Designing a nanobody against an Escherichia coli DUF551 protein

The binder covers a largely nonpolar surface of the DUF551 domain-containing protein from Escherichia coli, where aromatic and aliphatic side chains on β-strands lie beside a proline-rich loop. It is a 117-residue nanobody with three variable loops, CDR1 to CDR3, on a framework. All structures and changes in binding here are computed, not measured.

Target: MPEFDGPTPVTPDGWISCSERMPNDAQWCVVNTEYGYYVQCWSEGQGWLGDDISIPKCDVINWMPLPEPPQG

Starting design: QVQLQESGGGLVQPGGSLRLSCAASGSTSSILLMGWYRQAPGKQRELVAAILSGGNTVYADSVKGRFTISRDNAKNTVYLQMNSLKPEDTAVYYCTALDPLLSVFYWGQGTQVTVSS

Backbone model:
């Protein structure tokens, strides 16, 4: 553990590691892979699903949920 | 900061077409995703279409084959061509853009699309 005069906890940057947790079923996400970024929907029974290509679970490094739109 | 300005909404008869535009201005160099959401009266907001800077697209099942998203990276502008419009497409359409370096989604103020006889 690093010692410093006022630790700031690591703030989430919105990207979530697949090794930490997966999104809820039917959640649209941007996924990060070594080949680039893709928009995918997570399906608990089928894995990542996209329109043109579905990214294998093992190729996704981290993900960011698409946000809920403004409520106003 | 990024500002998004939508245009192209309006009133159209069933079977008609509209083209929405959304121009991004400001610090736009790292925008990865641009896209469209919509919210109809009494319904939850939903993703309509999104396009990445590399050209990859996704569409909601309800609009596939009728709507086409496209993007002009030089103008930082995203378009939504809406054909064969139905009354159930009536909604406020919101433009969004993602800056992945800042982990921020930007939103426009919305443009009303009304499909009615």
């Amino acid at each position: 553990m690093p010692e410093f005069d006022g630790p700031t906890p690591v703030t989430p940057d919105g990207w979530i590691s697949c090794s930490e947790r997966m999104p809820n079923d039917a959640q649209w996400c941007v996924v990060n892979t070594e080949y680039g970024y893709y928009v995918q929907c997570w399906s608990e029974g089928q894995g990542w699903l996209g329109d043109d290509i579905s990214i294998p679970k093992c190729d996704v490094i981290n993900w960011m949920p698409l946000p809920e739109p403004p409520q106003g | 900061q990024v500002q998004l300005q939508e245009s192209g909404g309006g009133l159209v008869q069933p079977g008609g077409s509209l083209r929405l535009s959304c121009a991004a201005s400001g610090s736009t160099s790292s925008i990865l995703l641009m896209g469209w959401y919509r919210q109809a009266p009494g319904k939850q907001r939903e993703l309509v279409a999104a396009i990445l800077s590399g050209g990859n697209t996704v569409y909601a099942d309800s609009v596939k084959g009728r709507f086409t998203i496209s993007r002009d990276n030089a103008k930082n502008t995203v378009y939504l061509q809406m054909n064969s419009l139905k009354p159930e497409d009536t909604a406020v359409y919101y433009c969004t853009a993602l800056d992945p370096l800042l982990s921020v989604f930007y939103w426009g103020q919305g443009t009303q699309v009304t499909v009615s006889s």

Residues are numbered sequentially along each chain, without an antibody numbering scheme. Every substitution is in the binder, and each variant is built on and compared with the running best, initially the starting design.

1. Problem: In CDR3, S103 only grazes target D13, G14, W15 and M64. What does S103D do? Solution: The variant is level by the score, so the running best stands. Aspartate brushes just target G14 and M64, and binder P100 loses its backbone hydrogen bond to target W15. The added charge finds no evident partner.

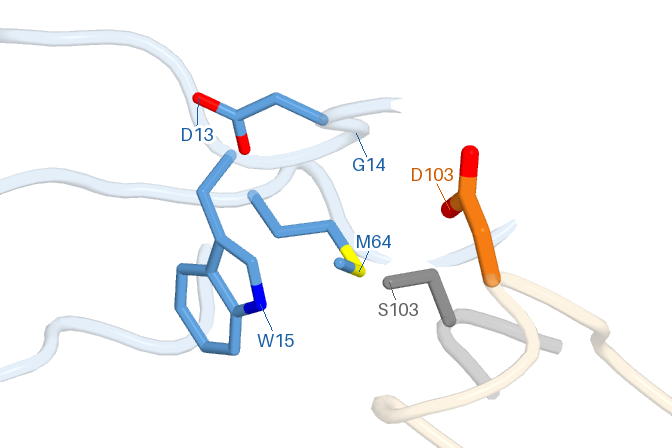
S103D near target D13, G14, W15 and M64, with the old side chain gray, the new one orange and target residues blue. Here and below, any dashes link polar atoms that lie close in one sampled model; only those that persist from model to model count as bonds in the text.

2. Problem: F105 in CDR3 rests against target M64, L66 and P67. How does the smaller threonine of F105T fare? Solution: It is superior by the score and becomes the running best. T105 keeps only target P67, and binder P100 loses its hydrogen bond to target W15. However, binder L32 now reaches target W15, and binder L33 reaches target L66 and P67. Removing the ring probably lets CDR1 settle closer.

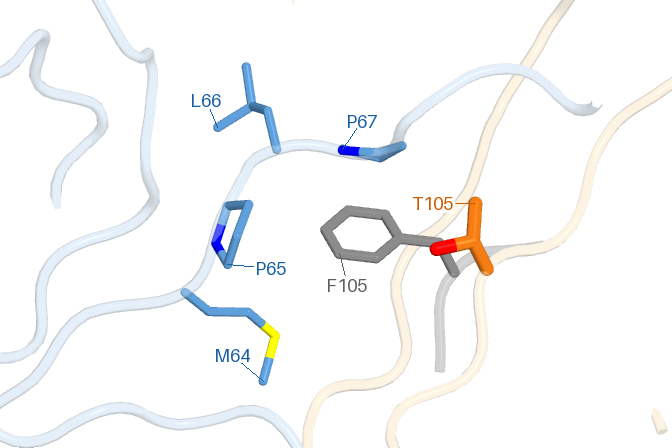
F105T with target M64, P65, L66 and P67.

3. Problem: P100 in CDR3 lies against target W15 and M64. What follows from P100L? Solution: The score rates this variant inferior, and proline stays. Leucine retains target W15 but trades M64 for Y37. Proline's rigid ring may help hold the loop in a shape that suits this surface.

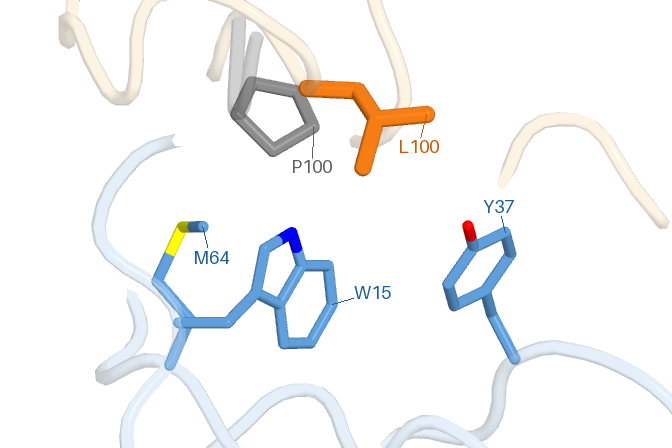
P100L with target W15, Y37 and M64.

4. Problem: L52 in CDR2 contacts target V30, Y37, Y38 and V39. What happens with the polar amide of L52N? Solution: The variant is far inferior by the score and is dropped. No reliable binding arrangement is predicted. Burying an amide in this nonpolar patch probably costs it hydrogen bonds to water without replacing them.

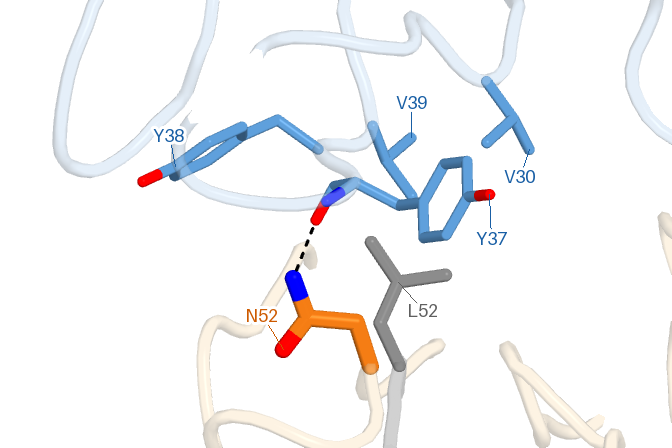
L52N with target V30, Y37, Y38 and V39.

5. Problem: V58 in CDR2 sits against target W28, V39 and D51. What is the effect of an aromatic ring, in V58Y? Solution: By the score it is inferior, so valine remains. Tyrosine touches the same residues, but binder L33 loses target L66 and P67. The extra bulk may push the binder out of its close fit.

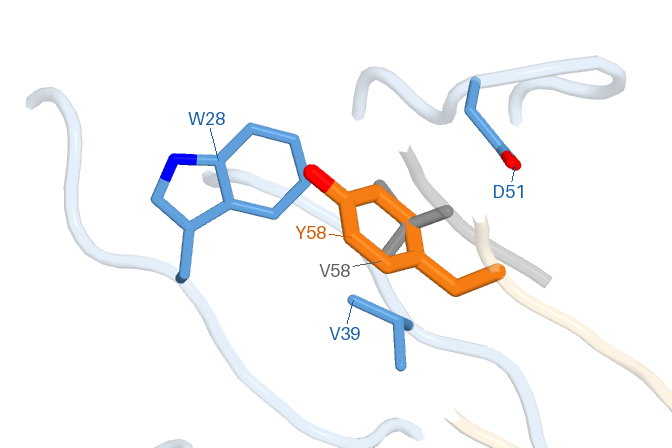
V58Y with target W28, V39 and D51.

6. Problem: L52V shortens the CDR2 leucine that meets target V30, Y37, Y38 and V39. How does it compare? Solution: Superior by the score, it becomes the running best. Valine only skims target V30, Y37 and V39, but binder L33 gains target V30, and binder N56 shifts its hydrogen bond from the backbone of target Y37 to that of V39. Unlike asparagine, valine stays nonpolar, and its smaller size probably gives its neighbors room.

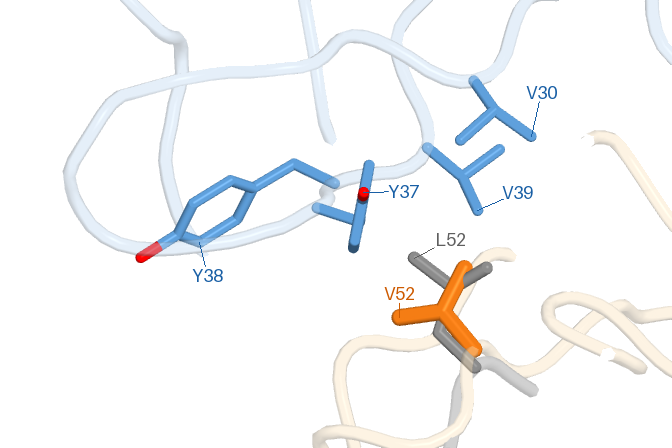
L52V with target V30, Y37, Y38 and V39.

7. Problem: In CDR2, S53 has no steady target contact, while V58 touches target W28, V39 and D51. What do S53I and V58P do together? Solution: The pair is far inferior by the score and is discarded. I53 also lacks a steady contact, and P58 loses target D51. Binder V52 gains packing on target Y37 and V39, and binder N56 on V39, while binder L33 loses target V30. Proline may strain the backbone, but the two effects cannot be separated.

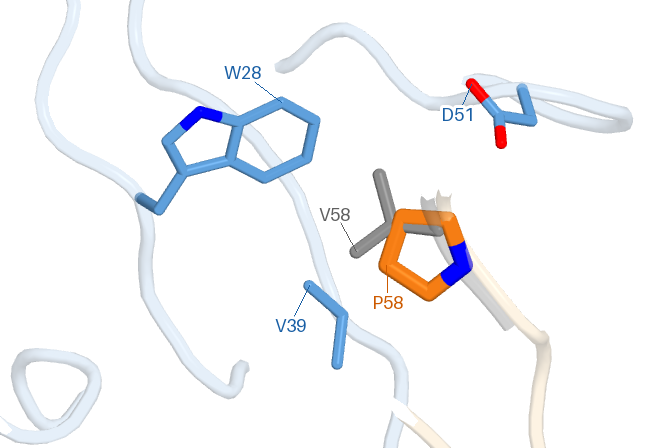
V58P with target W28, V39 and D51.

8. Problem: L33 in CDR1 contacts target V30, L66 and P67, and L98 in CDR3 contacts target M64. What comes of making both charged, with L33R and L98E? Solution: The score puts this variant far inferior to the running best, and both leucines stay. The prediction yields no trustworthy complex. Burying charge against these nonpolar residues is probably costly, though either substitution or both could be responsible.

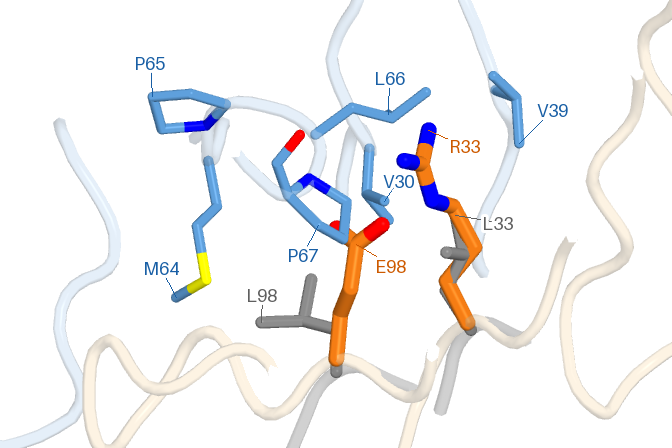
L33R and L98E laid onto the earlier design's pose, with target V30, V39, M64, P65, L66 and P67.

9. Problem: T96 in CDR3 leans on target P67. What does T96N change? Solution: The result is inferior by the score, so threonine is kept. Asparagine still meets target P67, but binder L33 no longer does. Threonine's branched shape and methyl group may suit the proline ring better than an amide.

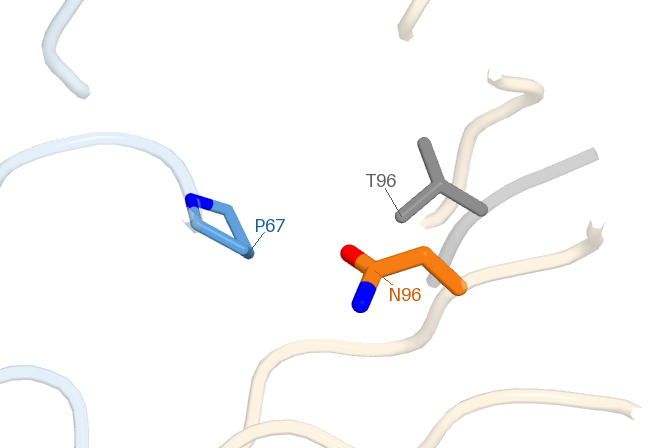
T96N with target P67.

10. Problem: L33 in CDR1 touches target V30, L66 and P67. How does its isomer perform in L33I? Solution: It is far inferior by the score and is not adopted. Isoleucine holds target V30 and L66 but misses P67, while binder V52 gains target Y37. These small shifts hardly explain so large a drop, though branching next to the backbone may fit poorly here.

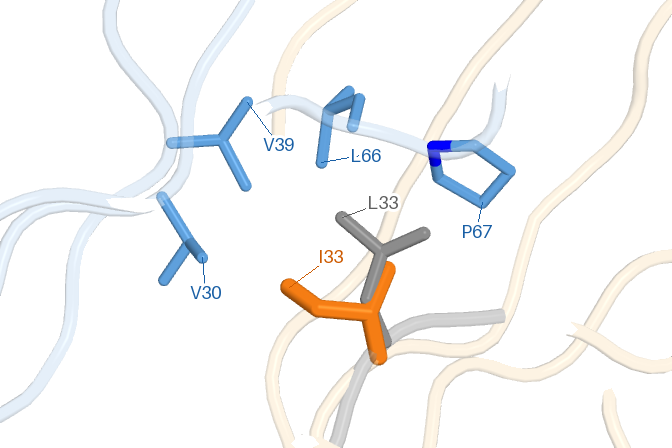
L33I with target V30, V39, L66 and P67.

11. Problem: T57 in CDR2 has only glancing contact with target D51 and D52. What does removing a methyl group, in T57S, do? Solution: The variant is superior by the score and takes over as the running best. Serine merely brushes target D51, so the contacts do not explain the gain.

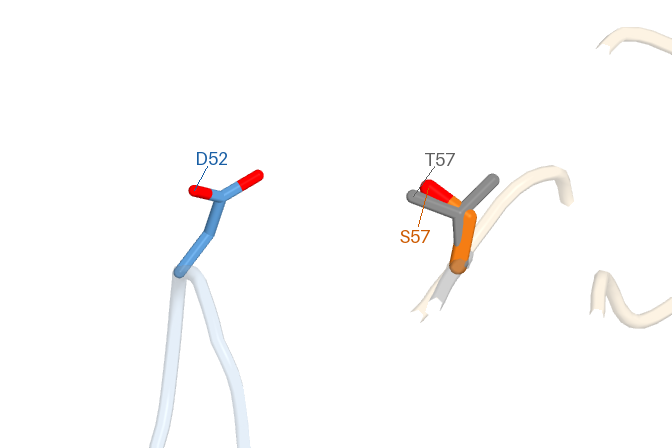
T57S with target D52.

12. Problem: P100 in CDR3 still contacts target W15 and M64. How does P100L behave now that the binder carries L52V and T57S? Solution: It is again inferior by the score, and proline stays. Leucine once more keeps target W15 and exchanges M64 for Y37. The preference for proline, perhaps for its rigidity, survives the CDR2 substitutions.

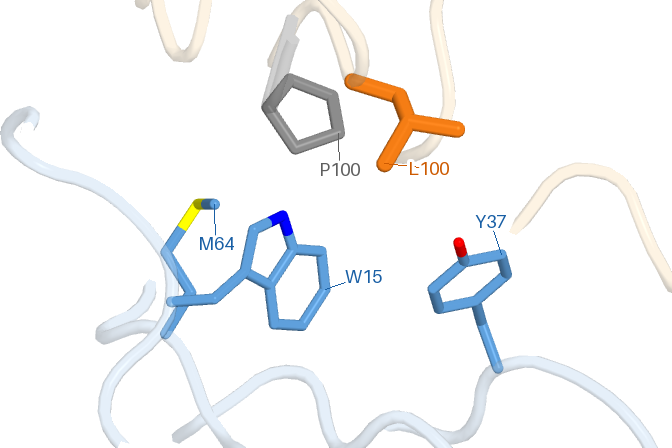
P100L with target W15, Y37 and M64.

13. Problem: Y59 in CDR2 hydrogen-bonds to target D51 through its backbone. What happens when Y59F removes its hydroxyl? Solution: The two designs are comparable by the score, and the running best is unchanged. F59 makes the same bond, as expected for an interaction that does not use the side chain.

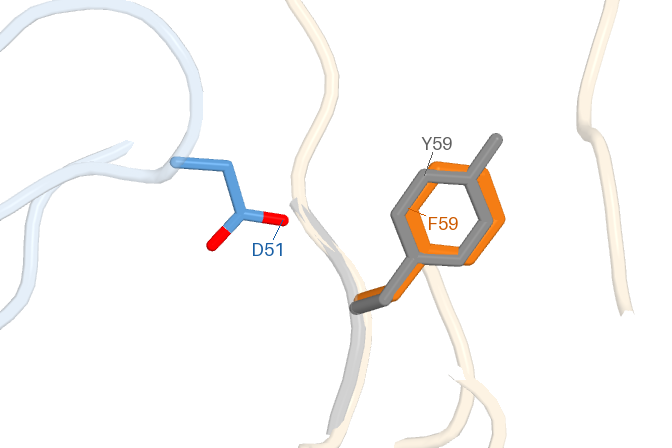
Y59F with target D51.

14. Problem: N56 in CDR2 lies on target Y38 and hydrogen-bonds to the backbone of target V39. What is the result of N56T? Solution: By the score the variant is far inferior, so asparagine remains. Threonine keeps target Y38 but loses the bond, although binder Y37 gains packing on target P67. The shorter side chain probably cannot reach the backbone as the amide does.

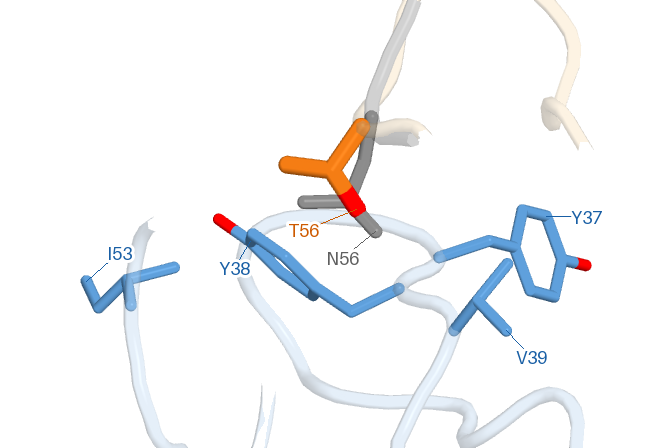
N56T with target Y37, Y38, V39 and I53.

15. Problem: N56W puts a large ring in place of that same CDR2 asparagine, with its contacts to target Y38 and V39. How does it fare? Solution: It is inferior by the score and is set aside. Tryptophan covers target Y38, D52 and I53, and binder L32 gains target V30, but the hydrogen bond is gone. The added packing may partly offset that loss, since the drop is smaller than with threonine.

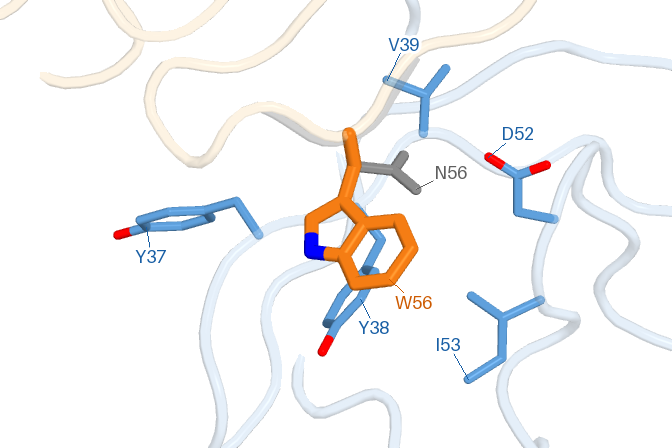
N56W with target Y37, Y38, V39, D52 and I53.

16. Problem: L101 in CDR3 just grazes target D13. What does L101V do? Solution: The score is about the same, and the running best stands. Valine has no steady target contact, suggesting that this side chain contributes little to the interface.

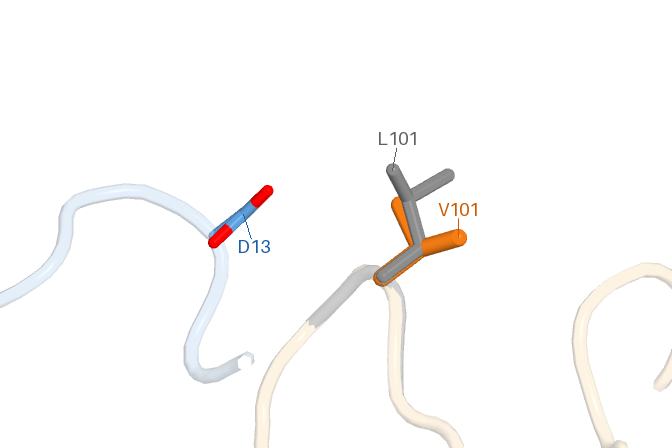
L101V with target D13.

17. Problem: T96D brings a negative charge to the CDR3 position that rests on target P67. What follows? Solution: This variant is inferior by the score and is not kept. Aspartate makes only faint contact with target P67. Like asparagine, it lacks threonine's branching and methyl group, and the proline offers its charge no partner.

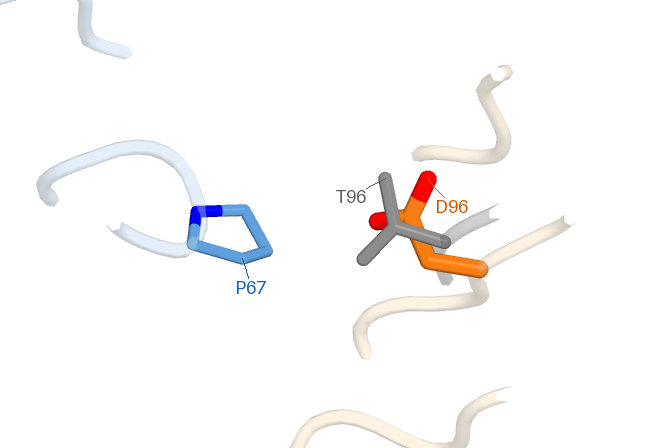
T96D with target P67.

18. Problem: V58 in CDR2 contacts target W28, V39 and D51, and T105 in CDR3 contacts target P67. What happens when V58G and T105G remove both side chains? Solution: The pair is superior by the score and becomes the running best. G58 only skims its former partners, while the G105 backbone forms hydrogen bonds with target T8, including one to its backbone. Binder L32, A50 and V52 gain target V30, V39 and Y37 respectively; binder L33 loses target V30, and binder T96 loses target P67. Less bulk may allow a closer fit, but neither glycine can be credited alone.

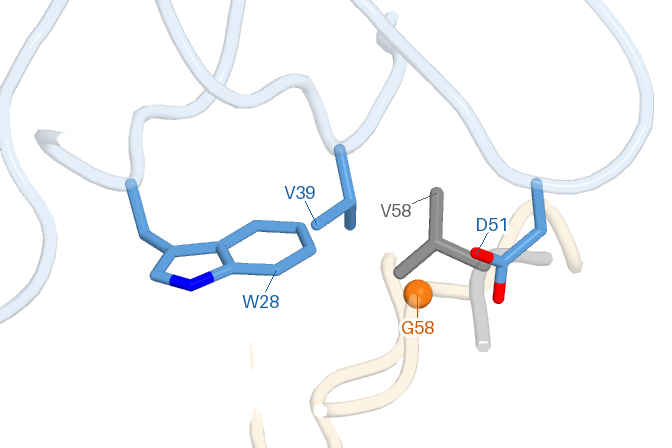
V58G with target W28, V39 and D51.

This last variant is the overall best. It differs from the start by L52V, T57S, V58G and F105G, is far superior to it by the score, and has a confidently predicted interface.

Final design: QVQLQESGGGLVQPGGSLRLSCAASGSTSSILLMGWYRQAPGKQRELVAAIVSGGNSGYADSVKGRFTISRDNAKNTVYLQMNSLKPEDTAVYYCTALDPLLSVGYWGQGTQVTVSS

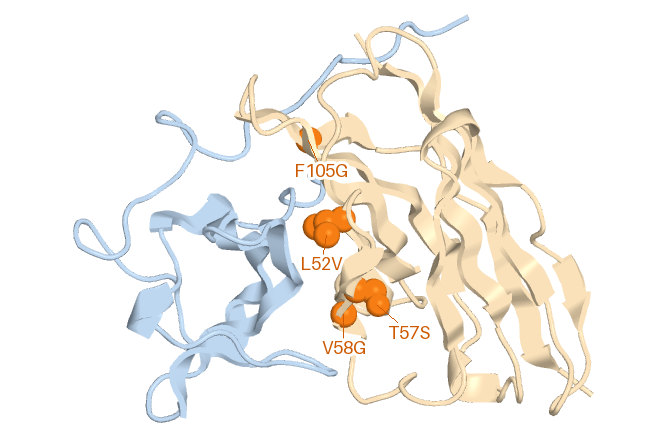
The whole final complex, with the target pale blue, the binder pale orange and side chains that differ from the start as orange spheres.

The predictions favor a binder that covers this target's nonpolar surface without crowding it. Binder L32 meets target W15, V30 and Y37, binder L33 meets target L66, and binder L98 meets target V10, M64 and P67. On the framework, L47 covers target W28 and L66, while Y37, R45 and W107 line the target's P67 to P70 stretch. Of these, only L33 and L98 are varied, so the others' roles rest on modelled contacts.

The favored side chains are leucine at binder position 33, a small nonpolar residue at 52, asparagine at 56 for its bond to the target V39 backbone, serine at 57 and proline at 100. Threonine is preferred at 96, at least before the glycines arrive. Glycines at 58 and 105 are favored as a pair, and in that design binder residues 103 to 106 run along target P7, T8 and V10, held partly by backbone hydrogen bonds. Target D51 takes a salt bridge from binder K64 and a hydrogen bond from the backbone of binder Y59.

The predictions disfavor asparagine at binder position 52, charges at 33 and 98 together, isoleucine at 33, aromatic bulk at 58 or 105, S53I combined with V58P, and the replacements tried at 56, 96 and 100. They tolerate Y59F, L101V and S103D with no clear gain.